Designing a small binder against a Campylobacter AAA domain protein

A histidine near the end of the target chain sits against both helices of the starting binder, offering a ring that can stack against hydrophobic side chains or form hydrogen bonds. The target is an AAA domain protein from Campylobacter, possibly just one domain of it, and the binder is a miniprotein of 91 residues. Every structure and outcome here reflects a computed view of the interface, and none is a laboratory measurement.

Target sequence: MSVFVDLKSQNLALTSLKNALENKAKIILLLGKSGTGKSFLLDTISKKYDFILFKKPFFNEEELSSNIANAVLKQDIKPSFDELYKLLSKEKGHFVLIFDEFGMYEDVLLERLRILSELNCLSLVFSTHKKHKLLEKEHFASRISKEIILEQAKKEELKYYLKEKYNTVFNTSCLSFLAKKSLLNLRTVDKLLNTFKELELHYEKARKTKDNKSLLELSALHHGIIKA

Starting binder: SEHELEQLAEFVQSLIQKRMNMIEHDPDYDYESKELEDGYKNNFESMMRILVADFVDDKDEQERLSKEYMKEYDKAYKKSRKRMKKRAANN

Computed backbone of the complex, before any changes:
Amino acid sequence: MSVFVDLKSQNLALTSLKNALENKAKIILLLGKSGTGKSFLLDTISKKYDFILFKKPFFNEEELSSNIANAVLKQDIKPSFDELYKLLSKEKGHFVLIFDEFGMYEDVLLERLRILSELNCLSLVFSTHKKHKLLEKEHFASRISKEIILEQAKKEELKYYLKEKYNTVFNTSCLSFLAKKSLLNLRTVDKLLNTFKELELHYEKARKTKDNKSLLELSALHHGIIKA
Amino acid sequence: SEHELEQLAEFVQSLIQKRMNMIEHDPDYDYESKELEDGYKNNFESMMRILVADFVDDKDEQERLSKEYMKEYDKAYKKSRKRMKKRAANN
Repeated sequence: MSVFVDLKSQNLALTSLKNALENKAKIILLLGKSGTGKSFLLDTISKKYDFILFKKPFFNEEELSSNIANAVLKQDIKPSFDELYKLLSKEKGHFVLIFDEFGMYEDVLLERLRILSELNCLSLVFSTHKKHKLLEKEHFASRISKEIILEQAKKEELKYYLKEKYNTVFNTSCLSFLAKKSLLNLRTVDKLLNTFKELELHYEKARKTKDNKSLLELSALHHGIIKA
Repeated sequence: SEHELEQLAEFVQSLIQKRMNMIEHDPDYDYESKELEDGYKNNFESMMRILVADFVDDKDEQERLSKEYMKEYDKAYKKSRKRMKKRAANN
């Protein structure tokens, strides 16, 4: 669970996020293309700093209001948006709400979140692969205090990632294969390693020997990343 | 042994299910494309045959098991294709 903190690309994004929150940013945009490890970063920081993470987008106002109320107030209630706003306007704490998959939100819900961002108790983090067109509109764009870009991990960081997350040390041949076939996309690396570990365990239980490169190739075949 | 063959069968079945979940949740997978269907099937068969050869020494038994496992793949894929088709019809 601490693996991403030591990756330079993720540490830079984390430092930028913490600095923005210390400067009382109200809306922070986190941009990360597929495979940058954005989901792992969000999972880790939400647990480490007690941030509230919404992994799934909300599709209507009732869902939005109920989930925010339950997460912030720790009460199983279903307020209207206006009731939620009133309840949170009295809240003296400070809560960081992270909305993943933000590009899937409907325009009306984005406006509701913009309104909520004006409350003293909230800082909002919008996480997306691409900048949503609504975020480019002047009334919304002017409210974004910080835009953070999560860069793709480098080959050197892959070795560290594998050791920290999977307790796995590969020789140069395996690392080169993994880097090339994953294109350094950490989601693809995770798929490959999860199946690699299952194959490794199955061979080990059967007392069969197979080298790590061959097990990686089997995993890549399983995921369709290479062809026979 | 019989226990080792049962464990191999269970492992292959788990791989088949994971392949089906992967296909069903891939927004780029076109269940109407024969090219994609054949490509995914051939790729899985190649991986599965290497696995079987590592655990079964007899060539005739390797071929028998491989054919049996690909029948299981075909059954699982038919169910997955029906689910994907049903979801498309509901959109």

That histidine is the target's H222. All target residues discussed are numbered above 190, so lower numbers belong to the binder. Each mutant is made from the running best, initially the starting binder, and compared with it.

M47N/L51F changes two residues on binder helix 2. M47 rests against the target's L218, L221 and H222, and L51 against Y203. The predicted verdict on M47N/L51F is a large setback. The binder can no longer be placed with confidence, so there are no new contacts to read. A short polar asparagine may suit the leucines poorly, and phenylalanine may crowd Y203, but the two effects cannot be separated.

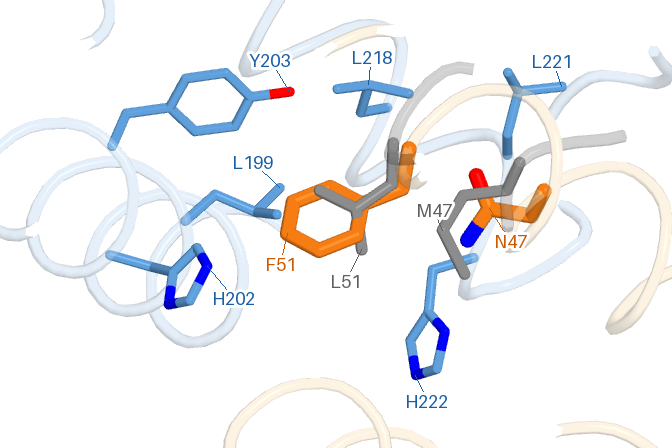
M47N/L51F beside target L199, H202, Y203, L218, L221 and H222, with old side chains gray, new ones orange and target residues blue. In every panel, a dashed line is a polar contact in that particular model; the text counts only contacts that most of the models share.

F11N, on helix 1, replaces a ring that lies across the target's E198, L199 and H202. In the model, the F11N variant's engagement with the target likely fades. No reliable bound arrangement emerges. A plausible reason is that an amide pays a price for leaving water and covers this partly hydrophobic surface poorly.

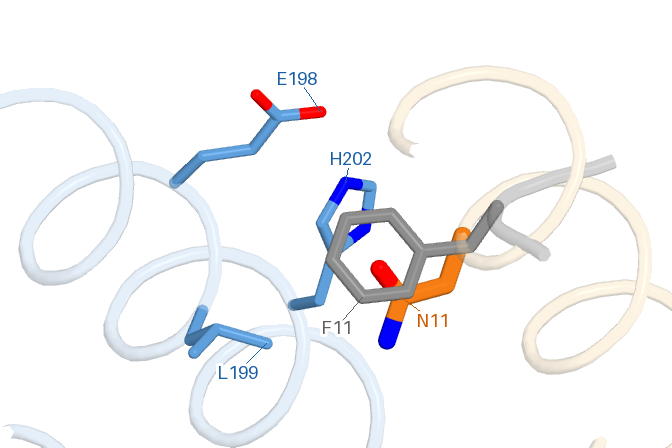
F11N with target E198, L199 and H202.

Q7E puts a negative charge on helix 1, where the glutamine only grazes the target's H202. Adding Q7E to the binder should leave predicted binding about the same. The glutamate also just brushes H202, perhaps too lightly for its charge to matter. The starting binder remains the running best.

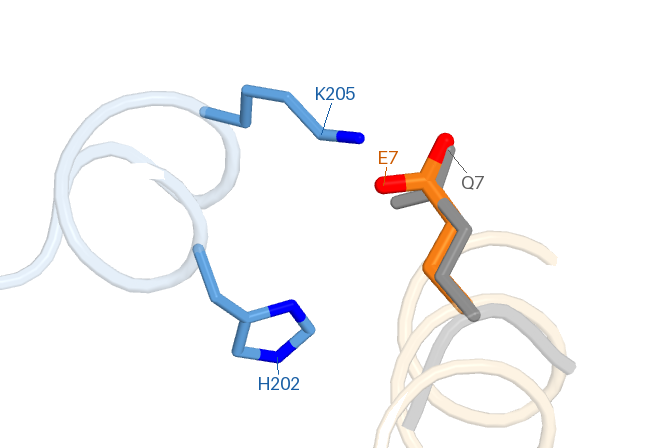
Q7E near target H202 and K205.

M47H puts a ring in place of the methionine lying against the target's L218, L221 and H222. In summary, M47H is a predicted setback. The histidine keeps those neighbors and adds a hydrogen bond to H222. That bond apparently does not repay the cost of setting a rigid, polar group beside leucines.

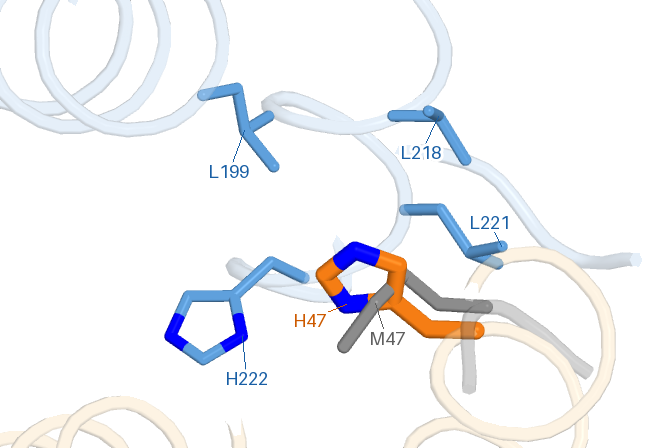
M47H among target L199, L218, L221 and H222.

F11V exchanges the phenylalanine spanning the target's E198, L199 and H202 for a small, branched hydrophobe. The F11V variant's modelled engagement with the target likely intensifies, and it becomes the running best. Valine touches only H202. Elsewhere, the binder's H3 gains a hydrogen bond to the backbone of K205, and E4 settles against K208 in a salt bridge. In exchange, R19 stops leaning on H222, M47 leaves L218, and N43 loses its bond to the I226 backbone. The smaller side chain may let the start of helix 1 sit closer while keeping position 11 nonpolar.

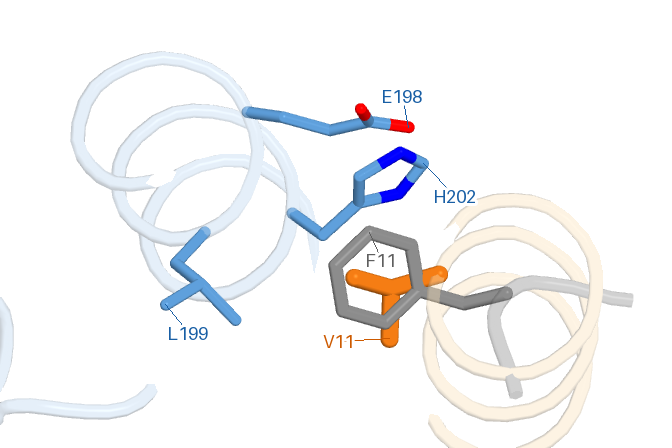
F11V with target E198, L199 and H202.

L15M lengthens a helix 1 residue that sits against the target's H222. With L15M added, binding is expected to be essentially no different. Methionine reaches the target's T195, E198 and L199 as well as H222, and the binder's K18 now lies against E198. The cost of ordering a flexible chain may offset the wider contact. The substitution is not kept.

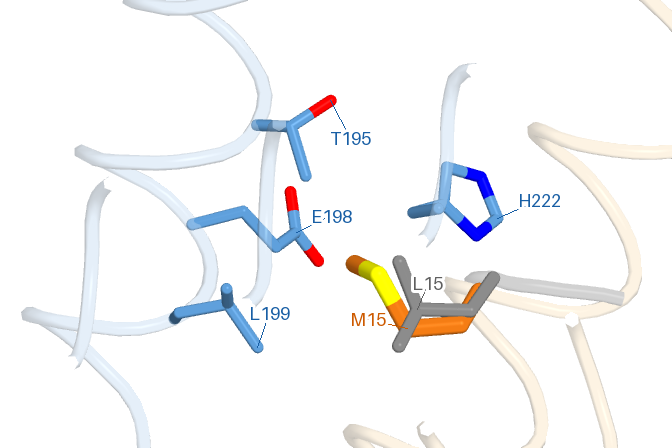
L15M with target T195, E198, L199 and H222.

R19Y replaces a helix 1 arginine that hydrogen bonds to the backbone of the target's H222. The computed verdict on R19Y is a major setback. Tyrosine bonds to the L221 backbone instead and rests on H222, while the binder's M47 picks up L199 and L218 and its L51 loses L199. A bulky ring may disturb how the helices sit, but the contacts alone do not explain so large a drop.

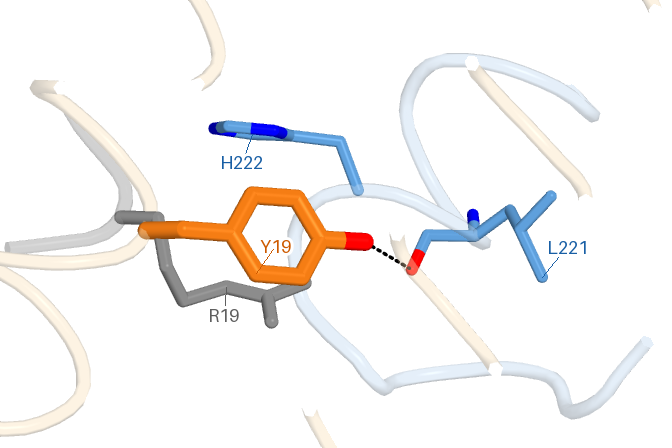
R19Y beside target L221 and H222.

D54P changes a helix 2 aspartate that nestles against the target's Y203 and K210, with a hydrogen bond to the first and a salt bridge to the second. The D54P variant's engagement with the target is predicted to fade sharply. The model finds no dependable placement for it. Proline can make neither polar interaction and lacks the backbone hydrogen that a helix uses, so lost contacts and a distorted helix may both contribute.

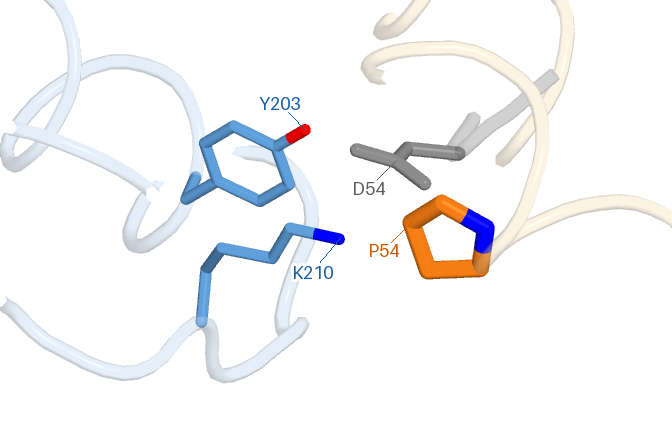
D54P beside target Y203 and K210.

E10T removes a charge from helix 1, where the glutamate makes only glancing contact with the target's H202. Adding E10T should make little difference to predicted binding. Threonine lies more fully against H202, but this peripheral contact seems to be worth little, and E10 stays.

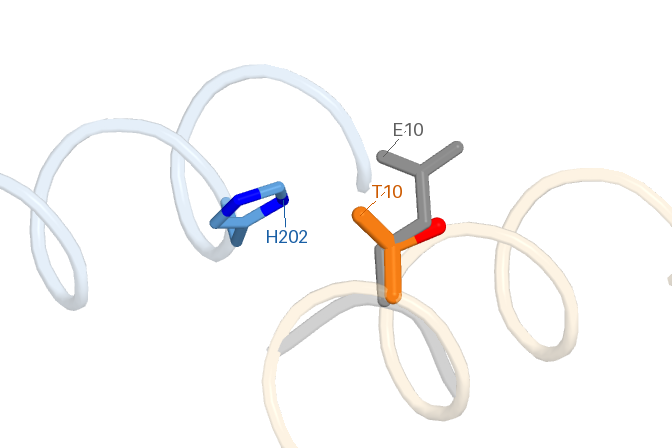
E10T next to target H202.

F55Y adds a hydroxyl to the helix 2 ring that sits among the target's Y203, A206 and K208. For F55Y, the prediction is a setback. Tyrosine retains these contacts and forms a hydrogen bond to the backbone of H202. Stripping water from the hydroxyl, or making room for it, may cost more than the bond returns.

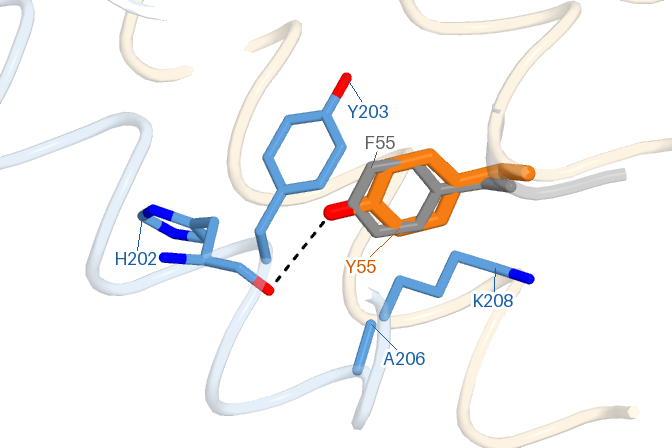
F55Y among target H202, Y203, A206 and K208.

V11T swaps a methyl group for a hydroxyl on the valine touching the target's H202. The V11T variant's computed engagement with the target likely weakens. Threonine still lies against H202 and also hydrogen bonds to it, and the binder's M47 regains L218. Because valine and threonine are so alike in shape, polarity is the probable cause, in line with F11N.

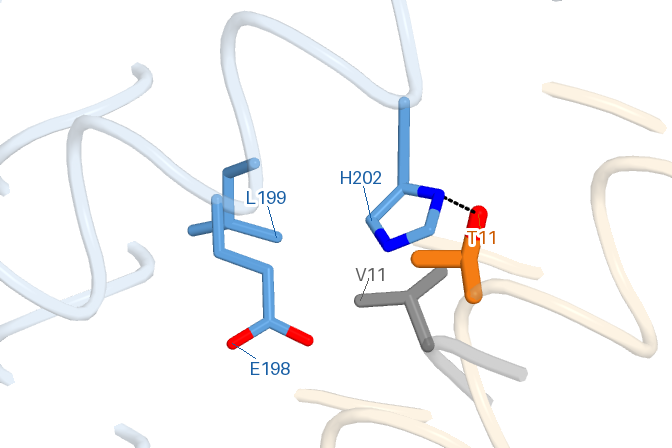
V11T with target E198, L199 and H202.

M47F puts an aromatic ring where methionine, in the running best, meets the target's L221 and H222. Adding M47F should make predicted binding much weaker. Phenylalanine touches both and also L218, but on helix 1, H3 loses its bond to the target's K205 and E4 parts from K208. The ring may shift the whole binder. Taken with M47H, this suggests that the position needs methionine's flexible shape as well as its hydrophobicity.

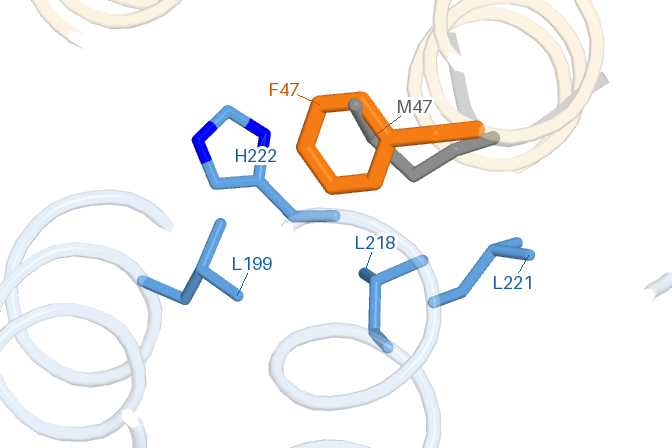
M47F among target L199, L218, L221 and H222.

R19Q puts a shorter, neutral side chain in place of the arginine bonded to the backbone of the target's H222. In summary, R19Q is a predicted improvement, and it joins F11V in the running best. Glutamine only skims H222, while the binder's Q7 comes to rest on H202. The contacts offer no clear explanation. One possibility is that a side chain smaller than arginine or tyrosine lets helix 1 settle more comfortably.

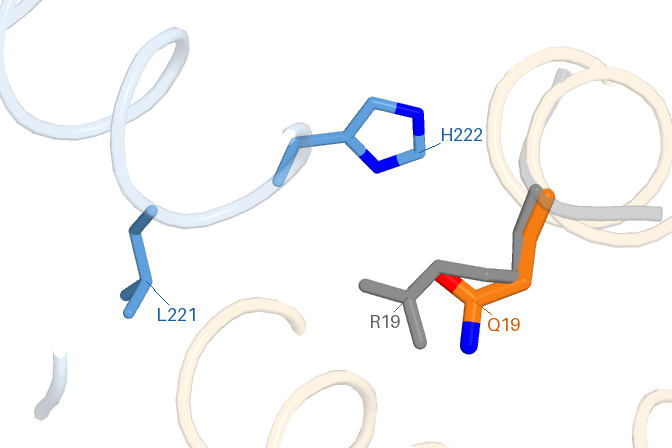
R19Q beside target L221 and H222.

V11F restores the original phenylalanine, now alongside Q19, where valine touches the target's H202. In the model, the V11F variant's engagement with the target likely remains steady. The ring again covers E198, L199 and H202. The binder's K18 gains contact with E198, and N43 meets L221 and bonds to the I226 backbone, but the links from H3 to K205 and from E4 to K208 disappear. The two arrangements seem to balance here, so valine's earlier advantage may depend on the surrounding sequence. V11 stays.

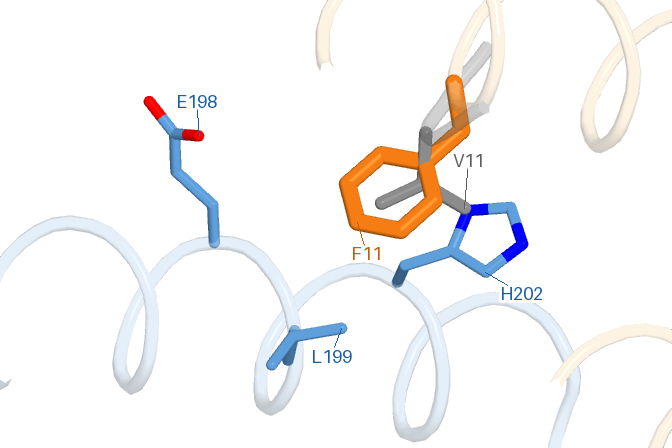
V11F with target E198, L199 and H202.

E4A/I23F alters both ends of helix 1. E4 lies against the target's A206 and K208 and forms a salt bridge with the lysine, whereas I23 has no consistent target contact. Adding E4A/I23F should make predicted binding tighter, and both substitutions are carried forward. A4 scarcely reaches A206 and K208, and F23 has no consistent contact either. Elsewhere, the binder's Q19 bonds to the H222 backbone, Y40 meets G224 and N43 meets L221, while F55 loses K208. Alanine may stabilize the helix, or phenylalanine may adjust the binder's own packing, but neither can be credited alone.

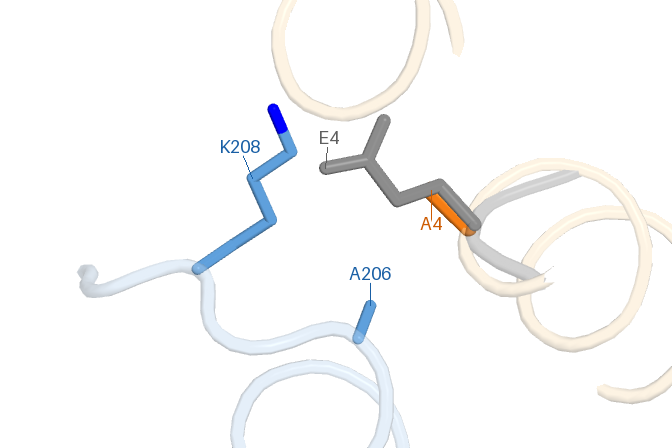
E4A near target A206 and K208.

K18H/F55D changes one residue on each helix. K18 forms a salt bridge with the target's E198, and F55 sits against H202, Y203 and A206. The predicted verdict on K18H/F55D is a severe setback. H18 hydrogen bonds to E198 and D55 to H202, replacing the charge pair and the aromatic packing. The binder also loses H3's bond to K205, Q7's contact with A206 and the bond from L15's backbone to H222. An aspartate in the ring's place is plausibly costly, though K18H may share the blame.

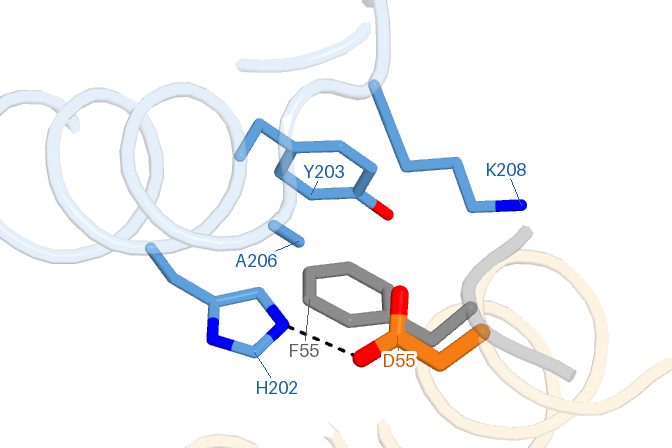
F55D among target H202, Y203, A206 and K208.

S14K/L15T changes neighbors on helix 1. S14 hydrogen bonds to the target's E198, while L15 rests on H222 and bonds to it through its own backbone. The S14K/L15T variant's engagement with the target is predicted to hold roughly steady. K14 only brushes E198 and H202, and T15 hardly reaches H222. The binder's M47 trades L221 for L199, F44 leaves H222, and L51 leaves L199. These positions appear tolerant, although opposing effects could be cancelling. Neither substitution is kept.

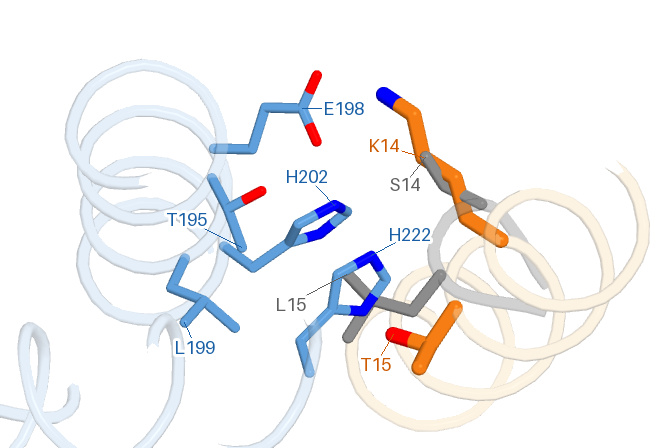
S14K/L15T with target T195, E198, L199, H202 and H222.

The best design overall carries E4A/F11V/R19Q/I23F. It is predicted to be far better than the starting binder, and its interface is modelled with confidence.

Final binder: SEHALEQLAEVVQSLIQKQMNMFEHDPDYDYESKELEDGYKNNFESMMRILVADFVDDKDEQERLSKEYMKEYDKAYKKSRKRMKKRAANN

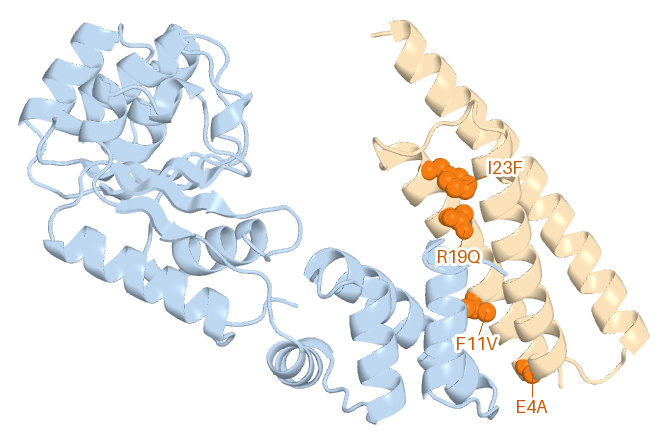
The whole final complex, with the target pale blue, the binder pale orange and side chains that differ from the start shown as orange spheres.

Against this target, the predictions favor a binder whose helix 2 supplies well-fitted hydrophobic contacts. They prefer flexible methionine at 47, against the target's L218, L221 and H222, over either ring tried there, and plain phenylalanine at 55 against H202, Y203 and A206. Aspartate at 54 pairs with the target's Y203 and K210, and proline there is strongly disfavored. The binder's I50 and L51 extend the hydrophobic surface and N43 bonds to the target's backbone, though none of these is tested alone.

On helix 1, the predictions favor a nonpolar residue at 11, valine or phenylalanine, against the target's H202, and glutamine over arginine or tyrosine at 19 beside H222. Alanine at 4 and phenylalanine at 23 are favored as a pair. The best design retains K18 opposite the target's E198, while positions 7, 10, 14 and 15 tolerate the changes tried. The things to avoid are rings at 19 and 47 and polar groups at 11, 47 and 55, even when they bring a new hydrogen bond.